The target was an ArnR1-like winged helix-turn-helix domain-containing protein from Candidatus Marsarchaeota group 2.

Target sequence, possibly one domain of the protein: MSVKKKRTKLDLYATILEVVRRFDGGARVTKISYGVGMPVDRLRVFLKELEQFGFLVRTTGESRETLYRVTSRGQRYLKTYWQLVGLLEPIDIHD

Starting nanobody, numbered sequentially along the chain: QVQLVESGGGLVQAEGSLRLSCLVSGDGINYGIIGWYRQAPGKQREFVARIDSFDDTTYADSVRGRFTISKDNSKKTLYLQMGSLQPEDTAVYYCRLKSFGEYWGQGTQVTVSS

Computed backbone of the complex, before any changes:
């Protein structure tokens, strides 16, 4: 059984990037919304920030739909994020 | 909600080998950091190894070079290949997932006899 922790903005960025990078060819906003568990209107605020950091780009799919893709810079953020989380994992756990 | 189920423990002679598995429900193995901890009787549960979603691995000094962590996302399974086992490796081994929540398995017993 897990204990749910309050997400920081850094955690939300990582969540969004992880969801997006699982979709080869890019992800529609509705797929990201479902995968993250966040309403589209709220999600669009974070998508804009991630684009401004250069972590996401928009592309046009074969059916002219807008798709989000994780950039190499975004992948670097996500890799760094998990490395940091790993360093904060306890070495010993007292029951 | 993610569930983790370990298997593959047992009794093995010193210098032997054993492979542990951890089956992860849903898509949980695709996100975050997943790894192994162990707890010997009367001791704290201690870190053994972990692997992240980019396949970067980290090992406790006590197992480096003897244990190999890996995962197969298509089988939703985390593995720990344990070699050159010593009596000091005797413990209950737990699978742990750290993603957007924290999840533990129930553990599997590994006993290394001299």

All structures and outcomes here were predicted by computation, and none was measured.

## Mutant 1: positions 31 and 100

Carrying Tyr31 to Thr and Phe100 to Trp, the binder was predicted to bind worse than the baseline, the starting design. In CDR1, Tyr31 had rested against the target's Glu18 and Arg22, while Phe100 in CDR3 lay against its Thr15 and Trp82. The mutant had no reliable pose. Threonine may have been too short or tryptophan too bulky, but the effects could not be separated.

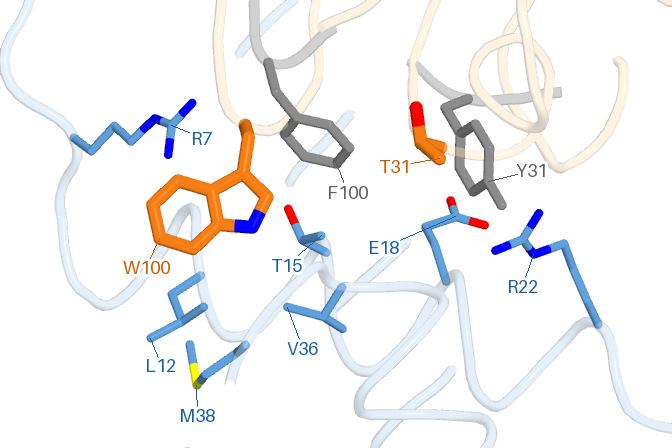
Phe100 to Trp and Tyr31 to Thr near target Thr15, Glu18 and Arg22, with old side chains gray, new ones orange and target residues blue. Dashes in these pictures mark polar contacts in a single prediction; the text goes by what most predictions agree on, which may be fewer bonds.

## Mutant 2: position 54

Against the same baseline, Phe54 to Thr lowered the predicted affinity. This CDR2 ring had packed against the target's helical residues Arg21, Gln75, Leu78 and Lys79. Arginine and lysine offer long nonpolar stems beneath their charges, and a small polar threonine probably covered them poorly. No dependable placement emerged.

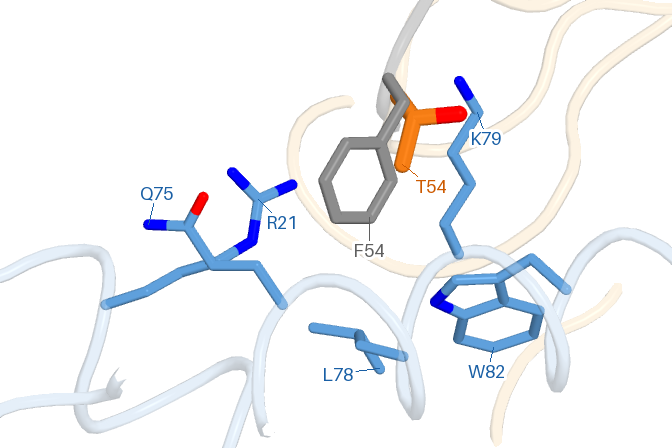
Phe54 to Thr on the baseline pose, with target Arg21, Gln75, Leu78 and Lys79.

## Mutant 3: positions 53 and 100

The predicted effect of Ser53 to Thr with Phe100 to Thr on binding was negative. Ser53 in CDR2 had hydrogen-bonded to the target's Glu18 and Arg21. Threonine kept a hydroxyl there but added a methyl group, while at position 100 it removed the ring beside target Trp82. With the pose uncertain, either could have been responsible.

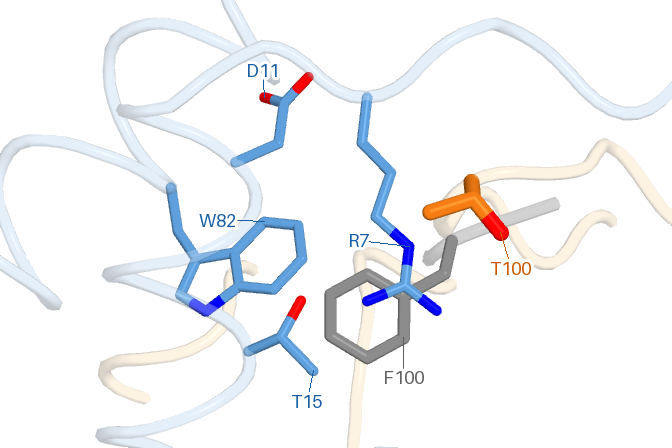
Phe100 to Thr on the baseline pose, with target Arg7, Thr15 and Trp82.

## Mutant 4: position 54

With Phe54 to Leu, affinity was expected to decrease sharply, and the complex could not be modelled with confidence. Leucine is hydrophobic, so nonpolar character alone was apparently insufficient. The patch around the target's Arg21, Leu78 and Lys79 seemed to need the reach and flat face of the phenyl ring.

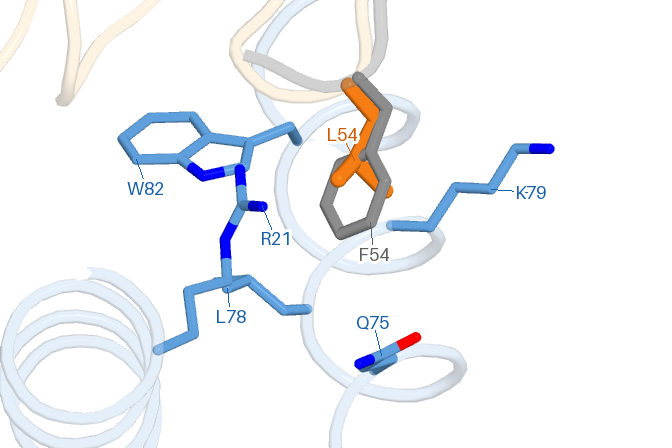
Phe54 to Leu on the baseline pose, with target Arg21, Leu78 and Lys79.

## Mutant 5: positions 32 and 54

A binder carrying Gly32 to Gln and Phe54 to Leu was predicted to bind far worse than the baseline. Gly32 in CDR1 had only grazed the target's Glu18 and Trp82, and no settled pose showed what glutamine did there. The leucine had been costly by itself, so all I could conclude was that glutamine did not rescue it.

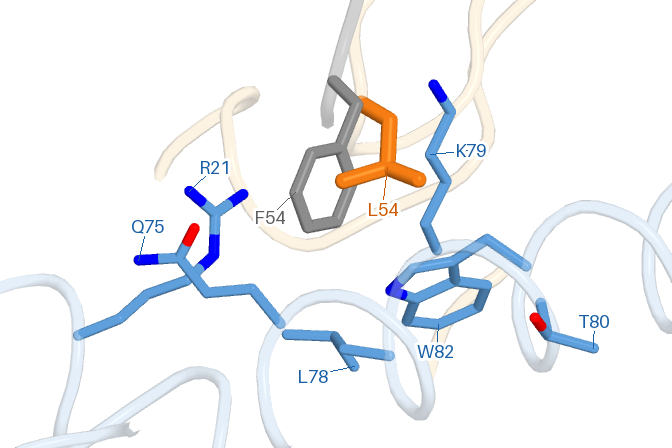
Phe54 to Leu on the baseline pose, among target Arg21, Leu78, Lys79 and Trp82.

## Mutant 6: positions 52 and 99

Relative to the baseline, Asp52 to Gly with Ser99 to Ile reduced the computed affinity. Asp52 in CDR2 and Ser99 in CDR3 had both lain at the fringe of the target's Trp82, and the mutant's placement was unreliable. Such light contacts did not explain the loss, though a flexible glycine or a branched isoleucine could have altered a loop's shape.

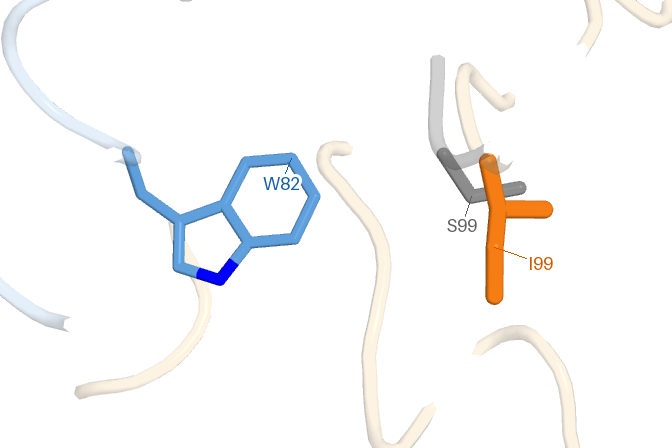
Ser99 to Ile on the baseline pose, beside target Trp82.

## Mutant 7: positions 98 and 100

The modelled effect of Lys98 to Thr with Phe100 to Gln on binding was positive. Lys98 in CDR3 had packed on the target's Glu89 but sat near its similarly charged Lys5. Threonine removed that pairing, kept the packing and added a hydrogen bond to Glu89. Gln100 lay against target Arg7, whereas the phenylalanine had contacted Thr15 and Trp82.

Elsewhere, the binder's Tyr37 and Arg96 gained packing on target Pro90, and its Asp52 settled against Trp82. Relief of repulsion was a plausible contributor, although neither substitution was tested alone. Both were carried into the new baseline.

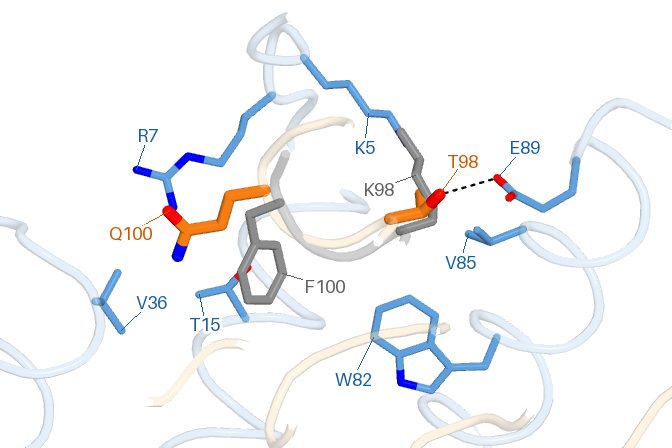
Phe100 to Gln and Lys98 to Thr, with target Lys5, Arg7, Trp82 and Glu89.

## Mutant 8: positions 54 and 101

With Phe54 to Trp and Gly101 to Asp, affinity was expected to fall well below the new baseline. Phe54 had been lying against the target's Arg21, Leu78, Lys79 and Trp82, and Gly101 in CDR3 had skimmed its Val3, Lys4 and Lys5. No convincing pose remained. The larger ring may have overfilled its site, or aspartate may have strained CDR3.

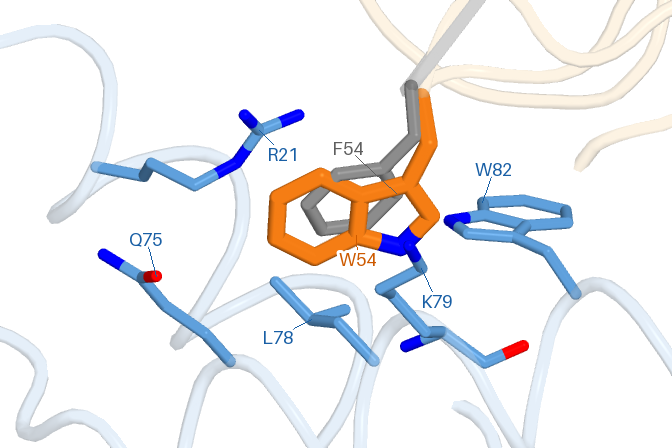
Phe54 to Trp on the baseline pose, with target Arg21, Leu78, Lys79 and Trp82.

## Mutant 9: positions 27 and 33

Carrying Asp27 to Glu and Ile33 to Asp, both in CDR1, the binder was predicted to bind much more weakly. Asp27 had formed a salt bridge with the target's Arg22, and Ile33 had packed on its Trp82 and Val85. Glutamate preserved the charge, so I suspected the carboxylate introduced against a hydrophobic surface. Without a trustworthy pose or a single mutant, that remained an inference.

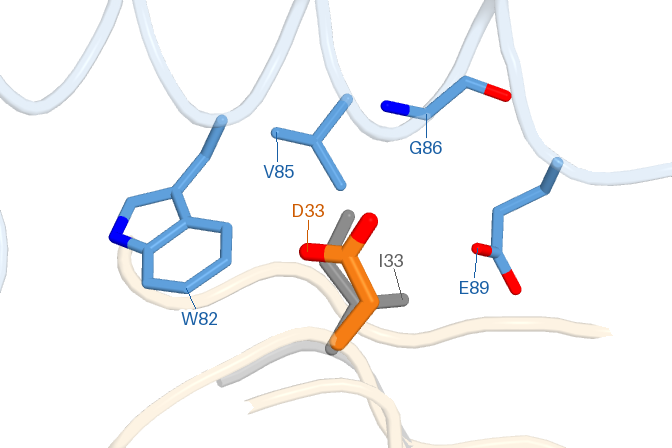
Ile33 to Asp on the baseline pose, with target Trp82, Val85 and Glu89.

## Mutant 10: position 53

Compared with the baseline, Ser53 to Ala greatly lowered the predicted affinity and left the binding mode unresolved. The serine had been hydrogen-bonding to the target's Glu18, Arg21 and Trp82, with its backbone also bonding to Arg21. Alanine differs only in lacking the hydroxyl, which suggested that this group anchored CDR2 to the helices.

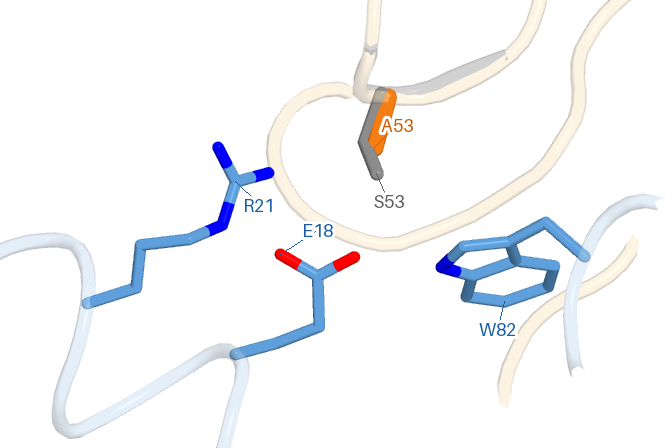
Ser53 to Ala on the baseline pose, with target Glu18, Arg21 and Trp82.

## Mutant 11: positions 32 and 53

The computed effect of Gly32 to Asn with Ser53 to Asn on binding was strongly negative. Both binder positions had adjoined the target's Trp82, and the mutant found no secure placement. Asparagine can donate and accept hydrogen bonds, but its amide might not have fitted where serine's hydroxyl did. Replacing the glycine could also have contributed.

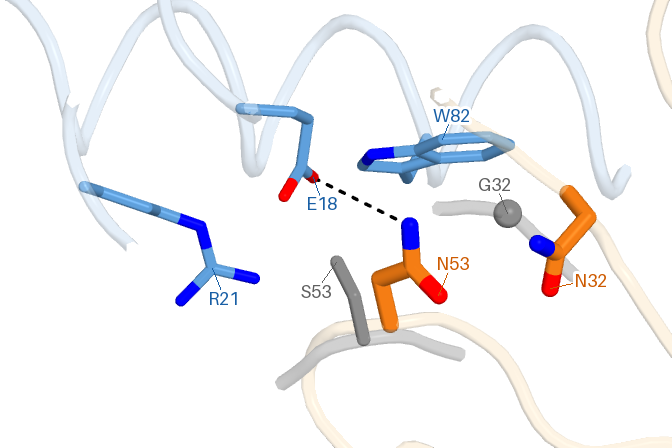
Ser53 to Asn and Gly32 to Asn, with target Glu18, Arg21 and Trp82.

## Mutant 12: position 102

With Glu102 to Ile, affinity was expected to increase. Before and after, this CDR3 residue made a backbone-to-backbone hydrogen bond with Val3 in the target's N-terminal strand, so the contacts did not explain the gain. Isoleucine favors an extended backbone and may have steadied that pairing. The substitution joined the baseline.

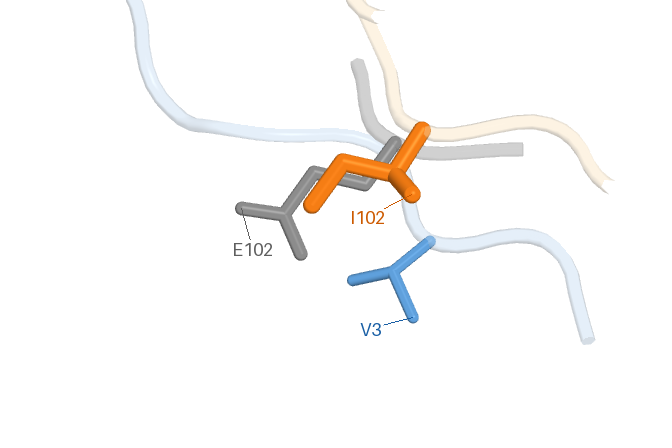
Glu102 to Ile beside target Val3.

## Mutant 13: position 53

Carrying Ser53 to Thr alone, the binder was predicted to bind far worse than the updated baseline, with no well-defined pose. A hydroxyl was still available for the target's Glu18, Arg21 and Trp82, but the extra methyl probably crowded the site or turned the hydroxyl away. Taken with the alanine result, this implied that both polarity and small size mattered.

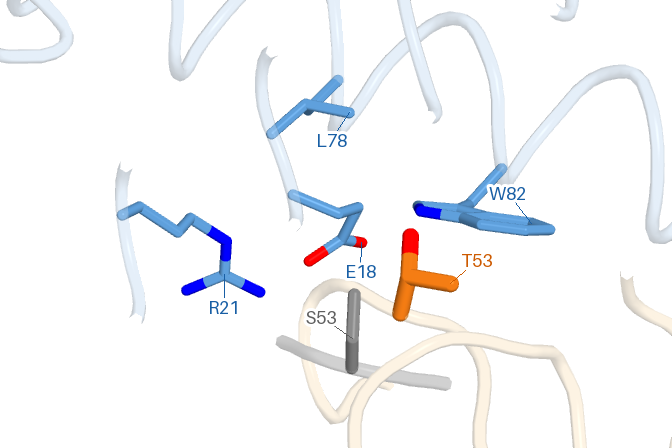
Ser53 to Thr on the baseline pose, with target Glu18, Arg21, Leu78 and Trp82.

## Mutant 14: positions 32 and 101

Against the baseline, Gly32 to Trp with Gly101 to Met cut the modelled affinity severely. The glycines had made only glancing contact, Gly32 with the target's Trp82 and Gly101 with its Val3 to Lys5. The mutant could not be placed reliably. Glycine permits tight approaches and unusual backbone angles, and either loop may have depended on that.

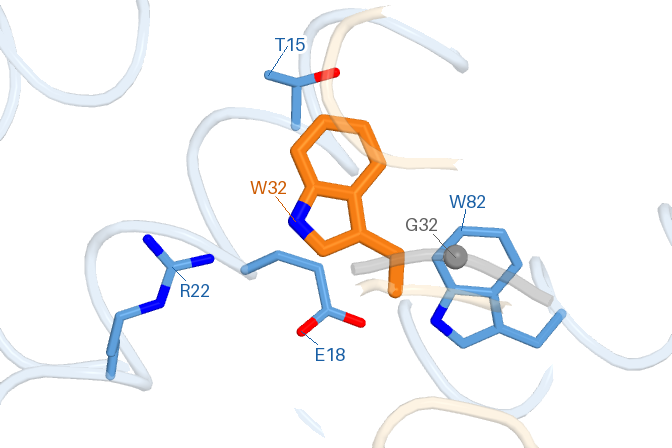
Gly32 to Trp, with target Thr15, Glu18, Arg22 and Trp82.

## Mutant 15: position 32

The predicted effect of Gly32 to Trp by itself on binding was strongly negative. This time there was a pose to inspect, and the tryptophan merely brushed the target's Trp82, as glycine had. The binder's Asp56 even gained a salt bridge with target Lys79. These contacts did not account for the drop, which may have reflected strain in CDR1.

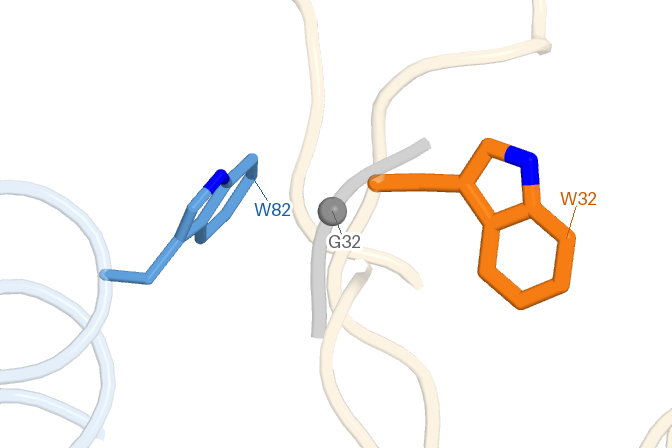
Gly32 to Trp beside target Trp82.

## Mutant 16: positions 30 and 98

With Asn30 to Ser and Thr98 to Leu, affinity was expected to decrease steeply. Asn30 in CDR1 had leaned on the target's Arg22, and Thr98 had packed against and hydrogen-bonded to its Glu89. Leucine's side chain cannot make that bond, and serine has less reach than asparagine. The pose was doubtful, and either substitution might have mattered.

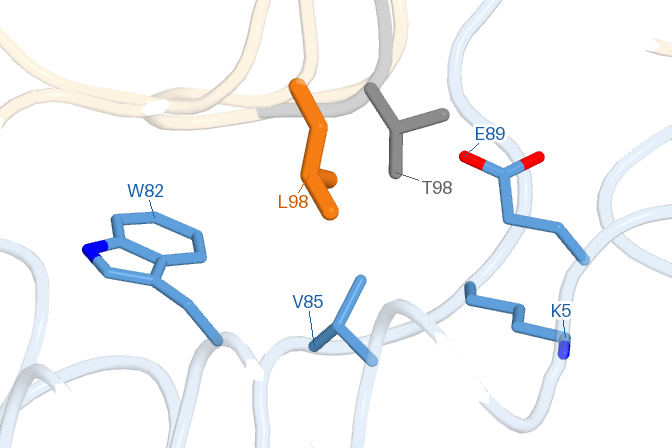
Thr98 to Leu, with target Lys5, Trp82, Val85 and Glu89.

## Mutant 17: positions 101 and 102

A binder carrying Gly101 to Asp and Ile102 to Glu was predicted to bind far worse than the baseline. Asp101 stayed in only marginal contact with the target's Val3, Lys4 and Lys5, forming no salt bridge. Position 102 lost its backbone hydrogen bond to Val3, and the binder's Gln100 lost its own to Lys5.

Glu102 had supported the Val3 bond earlier, when its neighbor was glycine. That pointed to Asp101, or the adjacent negative charges together, as disrupting the pairing, although undoing the isoleucine probably cost something too.

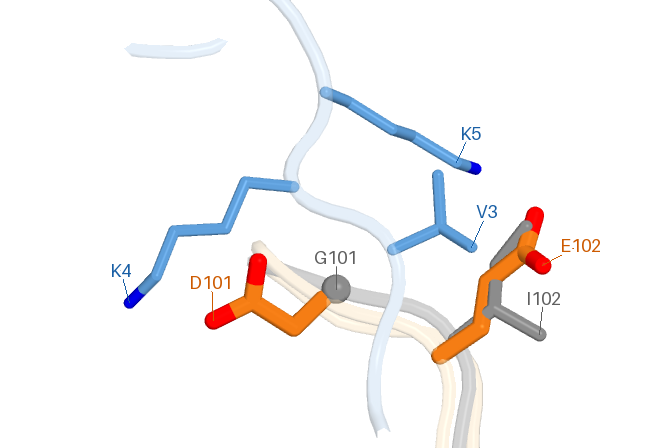
Ile102 to Glu and Gly101 to Asp, with target Val3, Lys4 and Lys5.

## Mutant 18: positions 33 and 56

Relative to the baseline, Ile33 to Leu with Asp56 to Ser raised the predicted affinity. Leucine kept isoleucine's packing on the target's Trp82 and Val85 and also reached Glu89. In CDR2, Asp56 had been loosely near target Lys79, and serine made no consistent contact. The broader packing could explain the gain, but the substitutions were not separated. Both were kept.

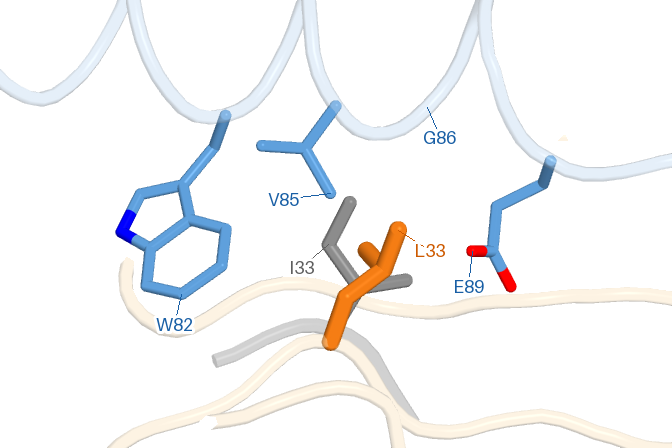
Ile33 to Leu, with target Trp82, Val85, Gly86 and Glu89.

## What the predictions favored

The best design was mutant 18, which differed from the start by Ile33 to Leu, Asp56 to Ser, Lys98 to Thr, Phe100 to Gln and Glu102 to Ile. It was predicted to bind far better than the starting nanobody, with moderate confidence in the interface.

Final sequence: QVQLVESGGGLVQAEGSLRLSCLVSGDGINYGLIGWYRQAPGKQREFVARIDSFDSTTYADSVRGRFTISKDNSKKTLYLQMGSLQPEDTAVYYCRLTSQGIYWGQGTQVTVSS

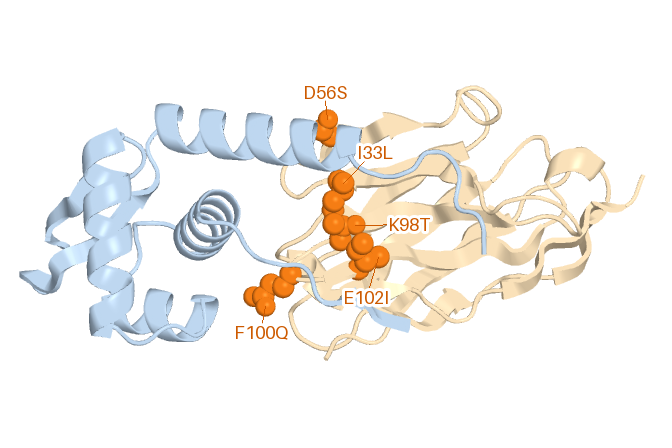
The final complex, with the target pale blue, the binder pale orange and side chains that differ from the start as orange spheres.

On the target's helices, the predictions favored a precise fit: binder Phe54 against Arg21, Leu78, Lys79 and Trp82, and the small hydroxyl of binder Ser53 among Glu18, Arg21 and Trp82. Every mutant altering either position fared worse. An aliphatic side chain at binder position 33 suited target Trp82 and Val85, while binder Asn30 and Tyr31 covered Arg22.

The target's C-terminal loop was held largely by framework residues that were never varied. Binder Arg45 and Phe47 made backbone bonds to Ile93 and Ile91, and Tyr37 and Trp104 added packing. Target Glu89 was met by binder Arg96 and the neutral hydroxyl of Thr98. Along the target's N-terminal segment, the favored CDR3 paired backbone to backbone through Gln100 and Ile102, with glycine between them.

The predictions argued against bulk at binder position 32 and, less directly because those substitutions came in pairs, against a carboxylate at 33, replacing Gly101, or positive charge near the target's Lys5.